# Nanobody design against a bacterial ubiquitin Mut7-C domain-containing protein

Target sequence: MKLTVKCFATLMPLTPPGGSLEFHGTDVCDLLRQLSIPESEARIIFVNGIGVEKDALLHDGDRVGIFPPVGGG

Starting nanobody, numbered sequentially along the chain: QVQLQESGGGLVQAGGSLRLSCAASGNTEGIGYMGWYRQAPGKEREFVAGIVEEYTDYADSVKGRFTISRDNAKNTVYLQMNSLKPEDTAVYYCAADDLKTLTDYWGQGTQVTVSS

Backbone model:
């Protein structure tokens, strides 16, 4: 399936070239693995503008934003 | 559809402080991320600070010196810059992203010059 992916803040350099990715998994955890992003480095995930957990399923055409952990809550 | 206007730049001596502001106008309902970036002459644009919801992140070079904050009622993001160094000299850009579409918007930039 094809996804649009953007990594933000200190993760920005990990954004797929052109912002597009041919995804070969099922959920957000699989996406992080395919991008070689450790789960501990991706705290906040948005899919189509909605915050999701890492076990959320992904579908063709999804737009995924990935944000790093931040100090202090 | 979104316009960003930076302000607060200028000339300051090393060790000084400045506060940058970025006001967003237009169709701002989808804007979820706002951040500051900078570009020095002859260098690539680099991340400085970003905010999404209540969460903030900083480049290592500015941690402890710079603070990002947001006033949602005014659709404005701020960058408080303390203990400024000559290497902080750059044009500072505000950016905002619609998290639903992943569309980004950029301001025109404001010059910050730190003299020794």
């Amino acid at each position: 399936m094809k996804l649009t992916v953007k990594c933000f803040a200190t993760l920005m350099p990990l954004t797929p070239p052109g912002g597009s990715l041919e995804f070969h998994g099922t959920d957000v955890c699989d996406l992080l693995r395919q991008l070689s992003i450790p789960e501990s480095e991706a705290r906040i995930i948005f899919v189509n503008g909605i915050g999701v957990e890492k076990d959320a399923l992904l579908h063709d055409g999804d737009r995924v934003g990935i944000f790093p952990p931040v100090g202090g809550g | 559809q979104v316009q960003l206007q930076e302000s607060g730049g200028g000339l300051v001596q090393a060790g000084g402080s400045l506060r940058l502001s970025c006001a967003a106008s237009g169709n701002t309902e989808g804007i979820g991320y706002m951040g500051w970036y900078r570009q020095a002459p002859g260098k690539e644009r680099e991340f400085v600070a970003g905010i999404v919801e209540e969460y903030t992140d900083y480049a290592d070079s500015v941690k402890g010196r710079f603070t990002i904050s947001r006033d949602n009622a005014k659709n404005t993001v701020y960058l408080q810059m303390n203990s400024l160094k000559p290497e902080d000299t750059a044009v500072y850009y505000c950016a905002a992203d619609d998290l639903k579409t992943l569309t980004d918007y950029w301001g025109q930039g404001t010059q910050v010059t730190v003299s020794s």

All structures and outcomes here come from computational prediction, and none has been measured in an assay.

## CDR2 and CDR3 contacts

The first variant carries D57L, L99Y and K100R, and is a much poorer predicted binder than the starting design, which serves as the reference. No reliable pose emerges. Originally, D57 in CDR2 hydrogen-bonds to target T10, while in CDR3, L99 lies against target F8, F46 and F67, and K100 against N48 and G49. Leucine cannot keep D57's side-chain bonding, and tyrosine may crowd the aromatic patch.

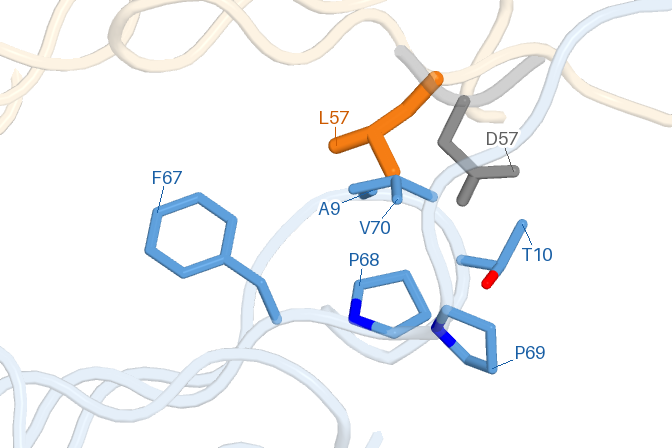
D57L near target A9, T10 and P68, with the old side chain gray, the new one orange and target residues blue. These views use one predicted model apiece and draw its polar contacts as dashes; the text counts only contacts that most of the models share.

With Y58H and D104E, predicted affinity is essentially unchanged, and neither swap is kept. Either ring at CDR2 position 58 only grazes target T10, and either acid at CDR3 position 104 forms a salt bridge with target K6.

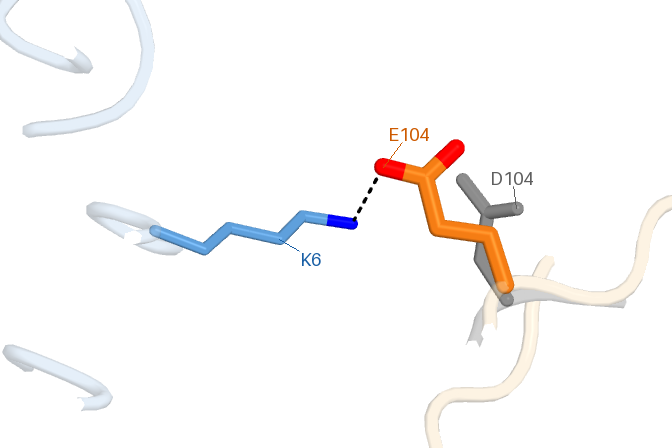
D104E beside target K6.

Y55R, L99V and L102V send computed binding down sharply, leaving no dependable pose. In the reference, Y55 in CDR2 covers target I44 and V70, and L102 in CDR3 spans target T4, V5, K6, F8 and R63. Arginine brings charge to a nonpolar surface, and the shorter valines may not reach their partners.

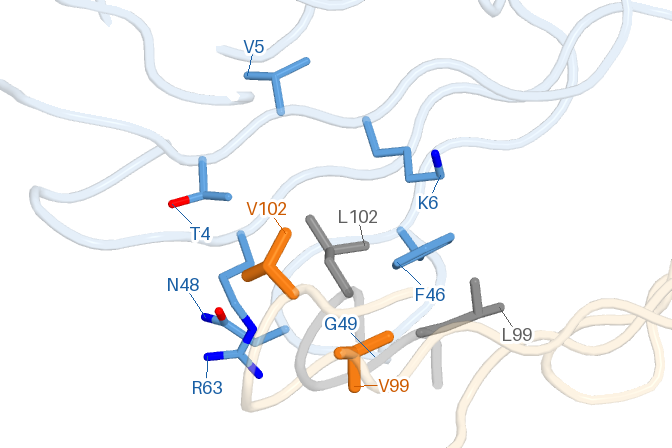
L102V and L99V with target T4, V5, K6, F46 and R63.

## CDR2 and the target's C-terminal stretch

Combining E29P, Y55W and D57F gives a better predicted binder, which becomes the reference. W55 keeps target I44 and V70. F57 gives up the hydrogen bonds to target T10, but keeps A9 and P68 and adds I44, F67, P69 and V70. Burying this hydrophobic surface plausibly helps, though no swap is isolated. Position 29 in CDR1 has no stable target contact before or after.

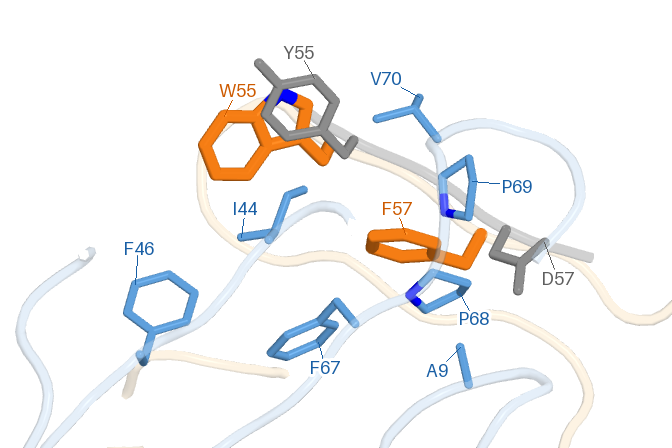
D57F and Y55W among target A9, I44, F67, P68 and V70.

The predicted effect of Y33K, F57K and L99E is strongly negative, and the model finds no convincing pose. Y33 in CDR1 normally rests on target F8 and F67. Each swap replaces a side chain packed on hydrophobic surface with a charged one, probably costly to bury.

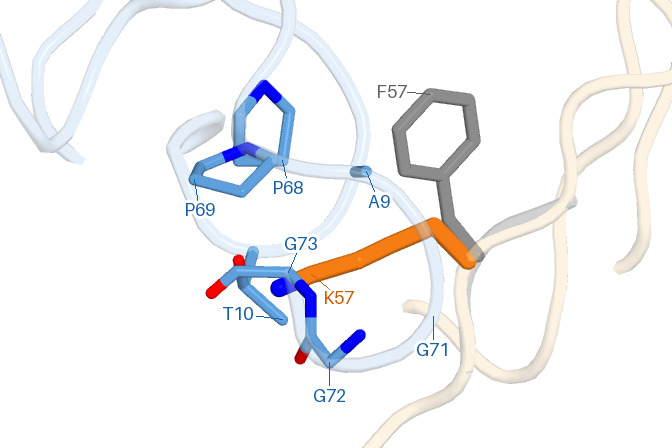
F57K laid onto the earlier design's pose, near target A9, T10, P68 and P69.

Predicted affinity decreases with F57L and K100S. Of the ring's target partners, L57 retains only P68 and V70. S100 leaves target N48 and hydrogen-bonds to the R63 backbone. The lost packing seems to outweigh the gains, which include a bond from framework Y37 to the target's A9 backbone.

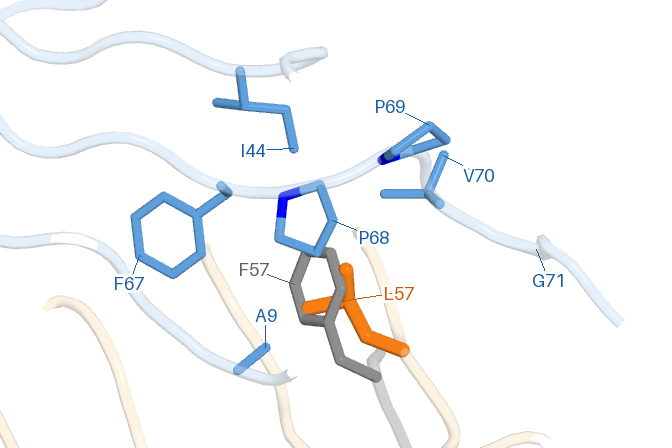
F57L with target A9, I44, F67, P68 and V70.

Next come E53R, T56N and Y58H, all in CDR2. Computed binding goes up, and this variant is the new reference. R53 lies on target F46 as the glutamate did. N56 loses a backbone bond to target G71 and only brushes V70, H58 grazes T10, and F57 slips off P69. These contacts do not explain the gain, although arginine can pair favorably with an aromatic ring.

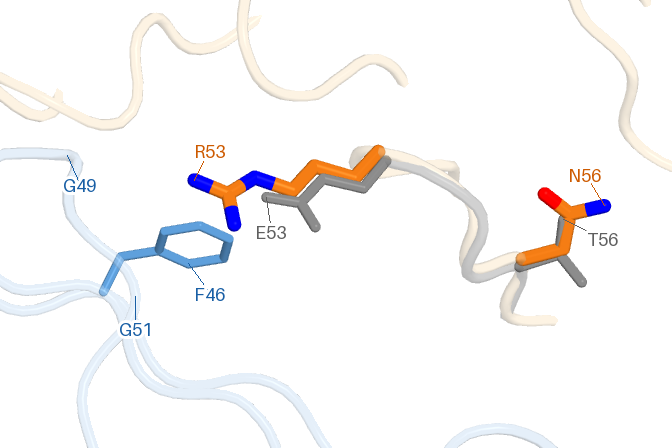
E53R and T56N with target F46, G49 and G51.

Y33F, R53Q and K100R together make a poorer predicted binder. F33 still touches target F8 and F67, Q53 stays on F46, and R100 adds G49 to N48. Framework K63 even gains a bond to the target's G71 backbone. The contacts offer no clear cause, but the lost hydroxyl at 33 or charge at 53 could matter.

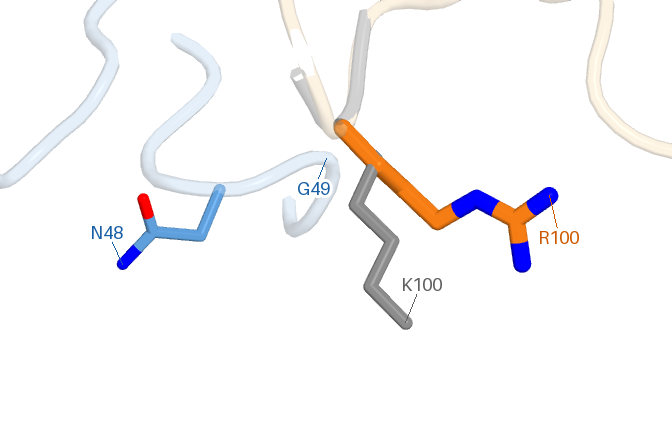
K100R beside target N48 and G49.

## The K6 salt bridge and the hydrophobic patches

For G30S with D104E, the predicted effect is positive, so both are carried into the reference. Position 30 in CDR1 still makes no lasting target contact, and E104 preserves the salt bridge to target K6. Elsewhere, framework K63 now hydrogen-bonds to the target's G72 backbone. D104E was part of a neutral pair earlier, so the gain may depend on S30 or the intervening swaps.

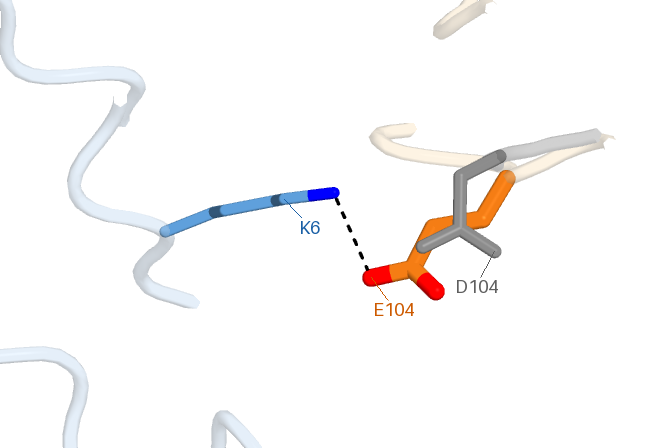
D104E and target K6.

Computed binding goes down steeply with F57M, H58W and L102K. M57 loses target V70, and W58 touches G71 where histidine touched G73. K102 keeps only target T4, perhaps because its charge is unwelcome beside K6 and R63. The binder's K63 also loses its bond to target G72, although its Y37 gains one to A9.

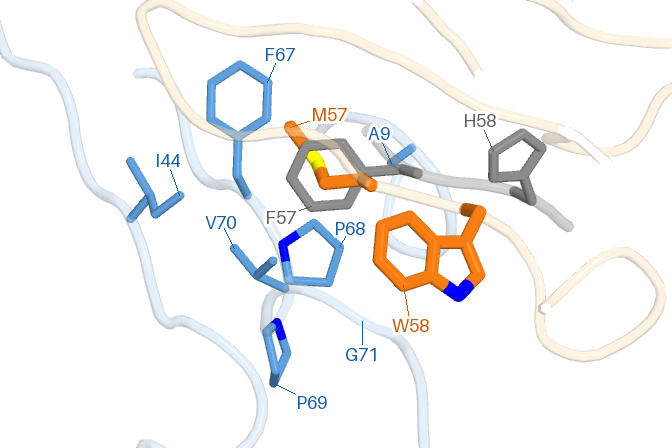
F57M and H58W with target A9, F67, P68, V70 and G71.

A variant with W55Y, L99P and T101N is a far poorer predicted binder. Y55 keeps target I44 and V70. P99 retains a backbone bond to target G49 but abandons F8, F46 and F67, while N101 in CDR3 loses threonine's bond to the target's R63 backbone. Uncovering the aromatic patch is a likely cost.

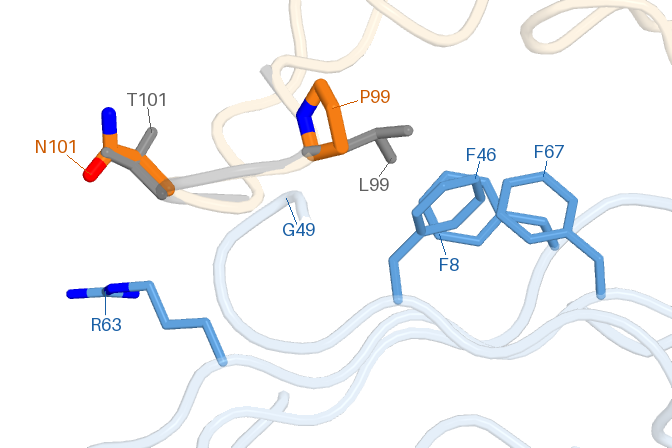
L99P and T101N with target F8, F46, G49, R63 and F67.

When K100L is paired with E104D, predicted affinity decreases greatly. L100 still meets target N48 and D104 still bridges to K6, though the binder's K63 releases target G72. Such modest changes do not account for so large a drop; leucine may suit this polar edge poorly.

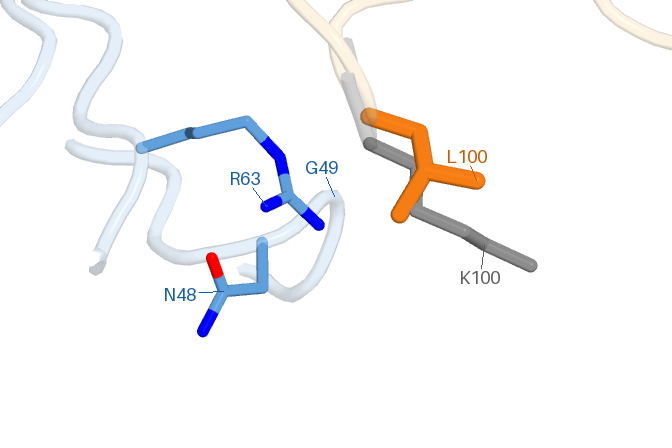
K100L near target N48, G49 and R63.

D97Q and K100S have a negative predicted effect. In CDR3, Q97 stays against target K6 and F8, but a neutral hydrogen bond to K6 replaces the salt bridge. S100 again trades target N48 for the R63 backbone, and L102 loses target F8. Weaker charge pairing may contribute, though K100S also appeared in an earlier decline.

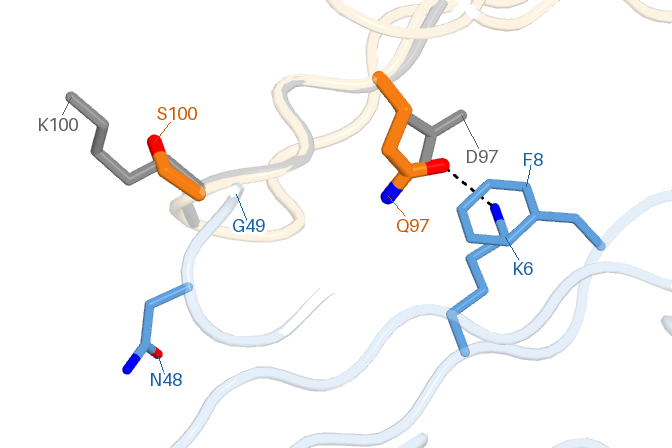
D97Q and K100S with target K6, F8, N48 and G49.

## Around target F46, F67 and V70

Y33R, R53D and D97E produce a much poorer predicted binder with no trustworthy pose. They would put a charge against target F8 and F67, reverse the charge over F46, and lengthen an acid already paired with K6. Any of these could disturb the fit.

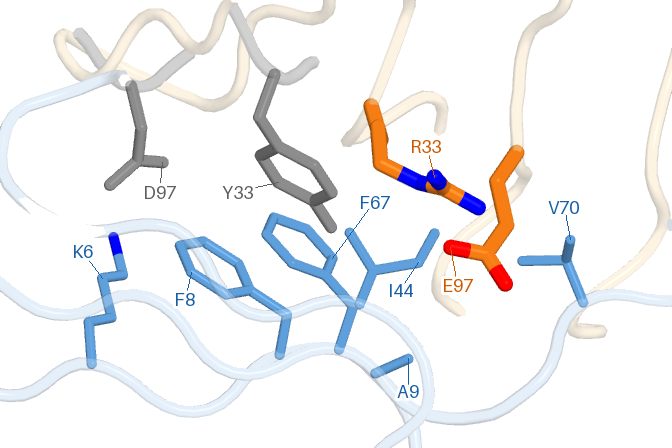
Y33R and D97E with target K6, F8, A9 and F67.

After F57P and H58F, computed binding goes down markedly. P57 holds target A9 and V70 but loses F67 and P68. F58 leaves target G73, and the bond from binder K63 to target G72 disappears, though W55 picks up target R43. Proline probably covers too little surface and may distort CDR2.

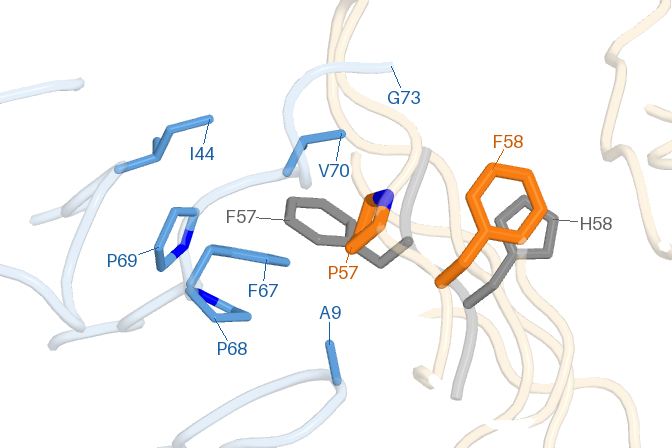
F57P and H58F with target A9, F67, P68, V70 and G73.

Reverting two positions with W55Y and E104D decreases predicted affinity. Y55 still packs against target I44 and V70, and D104 still pairs with K6, but binder K63 again loses target G72. The larger ring or the longer acid may fit better, and this variant cannot separate them.

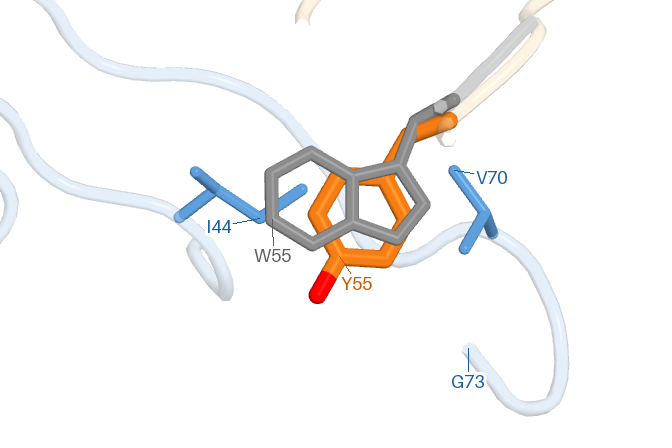
W55Y with target I44, V70 and G73.

With Y33F, R53N and L102I, the predicted effect is negative. F33 keeps target F8 and F67, whereas N53 scarcely reaches F46. I102 loses target V5 and F8 while gaining V64, and binder K63 no longer bonds to target G72. A shorter side chain at 53 and different branching at 102 may both loosen packing.

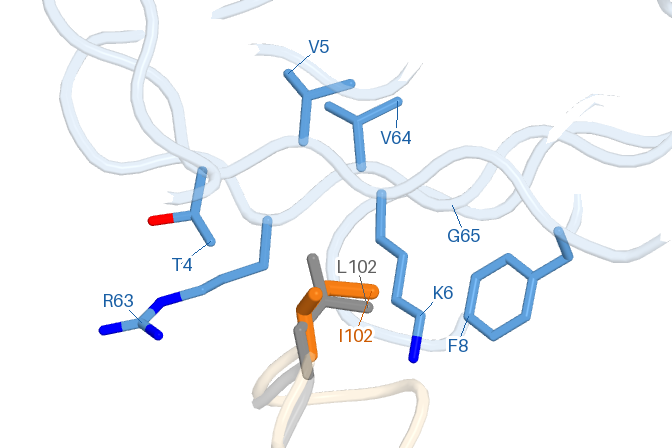
L102I with target T4, V5, K6, F8, R63 and V64.

## The interface as a whole

The best design is the reference established by G30S and D104E, which also carries E29P, E53R, Y55W, T56N, D57F and Y58H. It is a far better predicted binder than the start, with a confidently modelled interface.

Final sequence: QVQLQESGGGLVQAGGSLRLSCAASGNTPSIGYMGWYRQAPGKEREFVAGIVREWNFHADSVKGRFTISRDNAKNTVYLQMNSLKPEDTAVYYCAADDLKTLTEYWGQGTQVTVSS

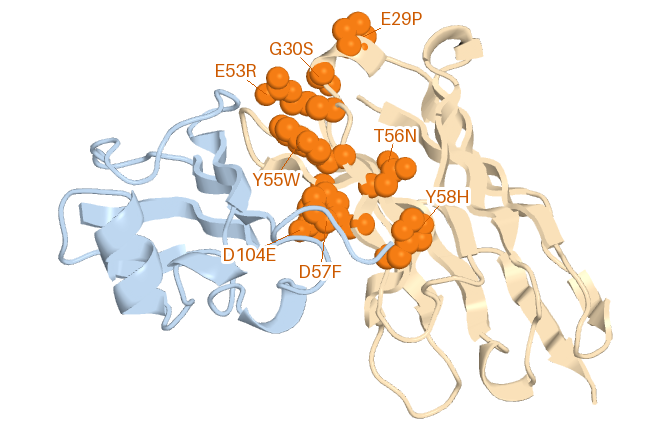
The final complex, with the target pale blue, the binder pale orange and side chains that differ from the start as orange spheres.

The predictions favor broad hydrophobic coverage of this target, with charge pairing at K6. Because swaps always come in groups, each preference is an inference.

Target F8, F46 and F67 are best covered by binder Y33, V52 and L99, with R53 also on F46. Large aromatics suit the neighboring surface: W55 on target I44 and V70, and F57 on A9, F67, P68 and V70. Binder L102 fits along target T4 to F8, and the acids D97 and E104 pair with target K6.

At the edges, the favored design keeps K100 by target N48 and T101 bonded to the R63 backbone. Framework Y37 and F47 cover target M12, while binder H58, K63 and G64 meet the target's glycine tail.

The predictions argue against charged residues at binder positions 33, 55, 57, 99 and 102, smaller side chains at 57, and neutralizing D97. Even conservative replacements of Y33, L99, K100 or L102 appear only in poorer predicted binders.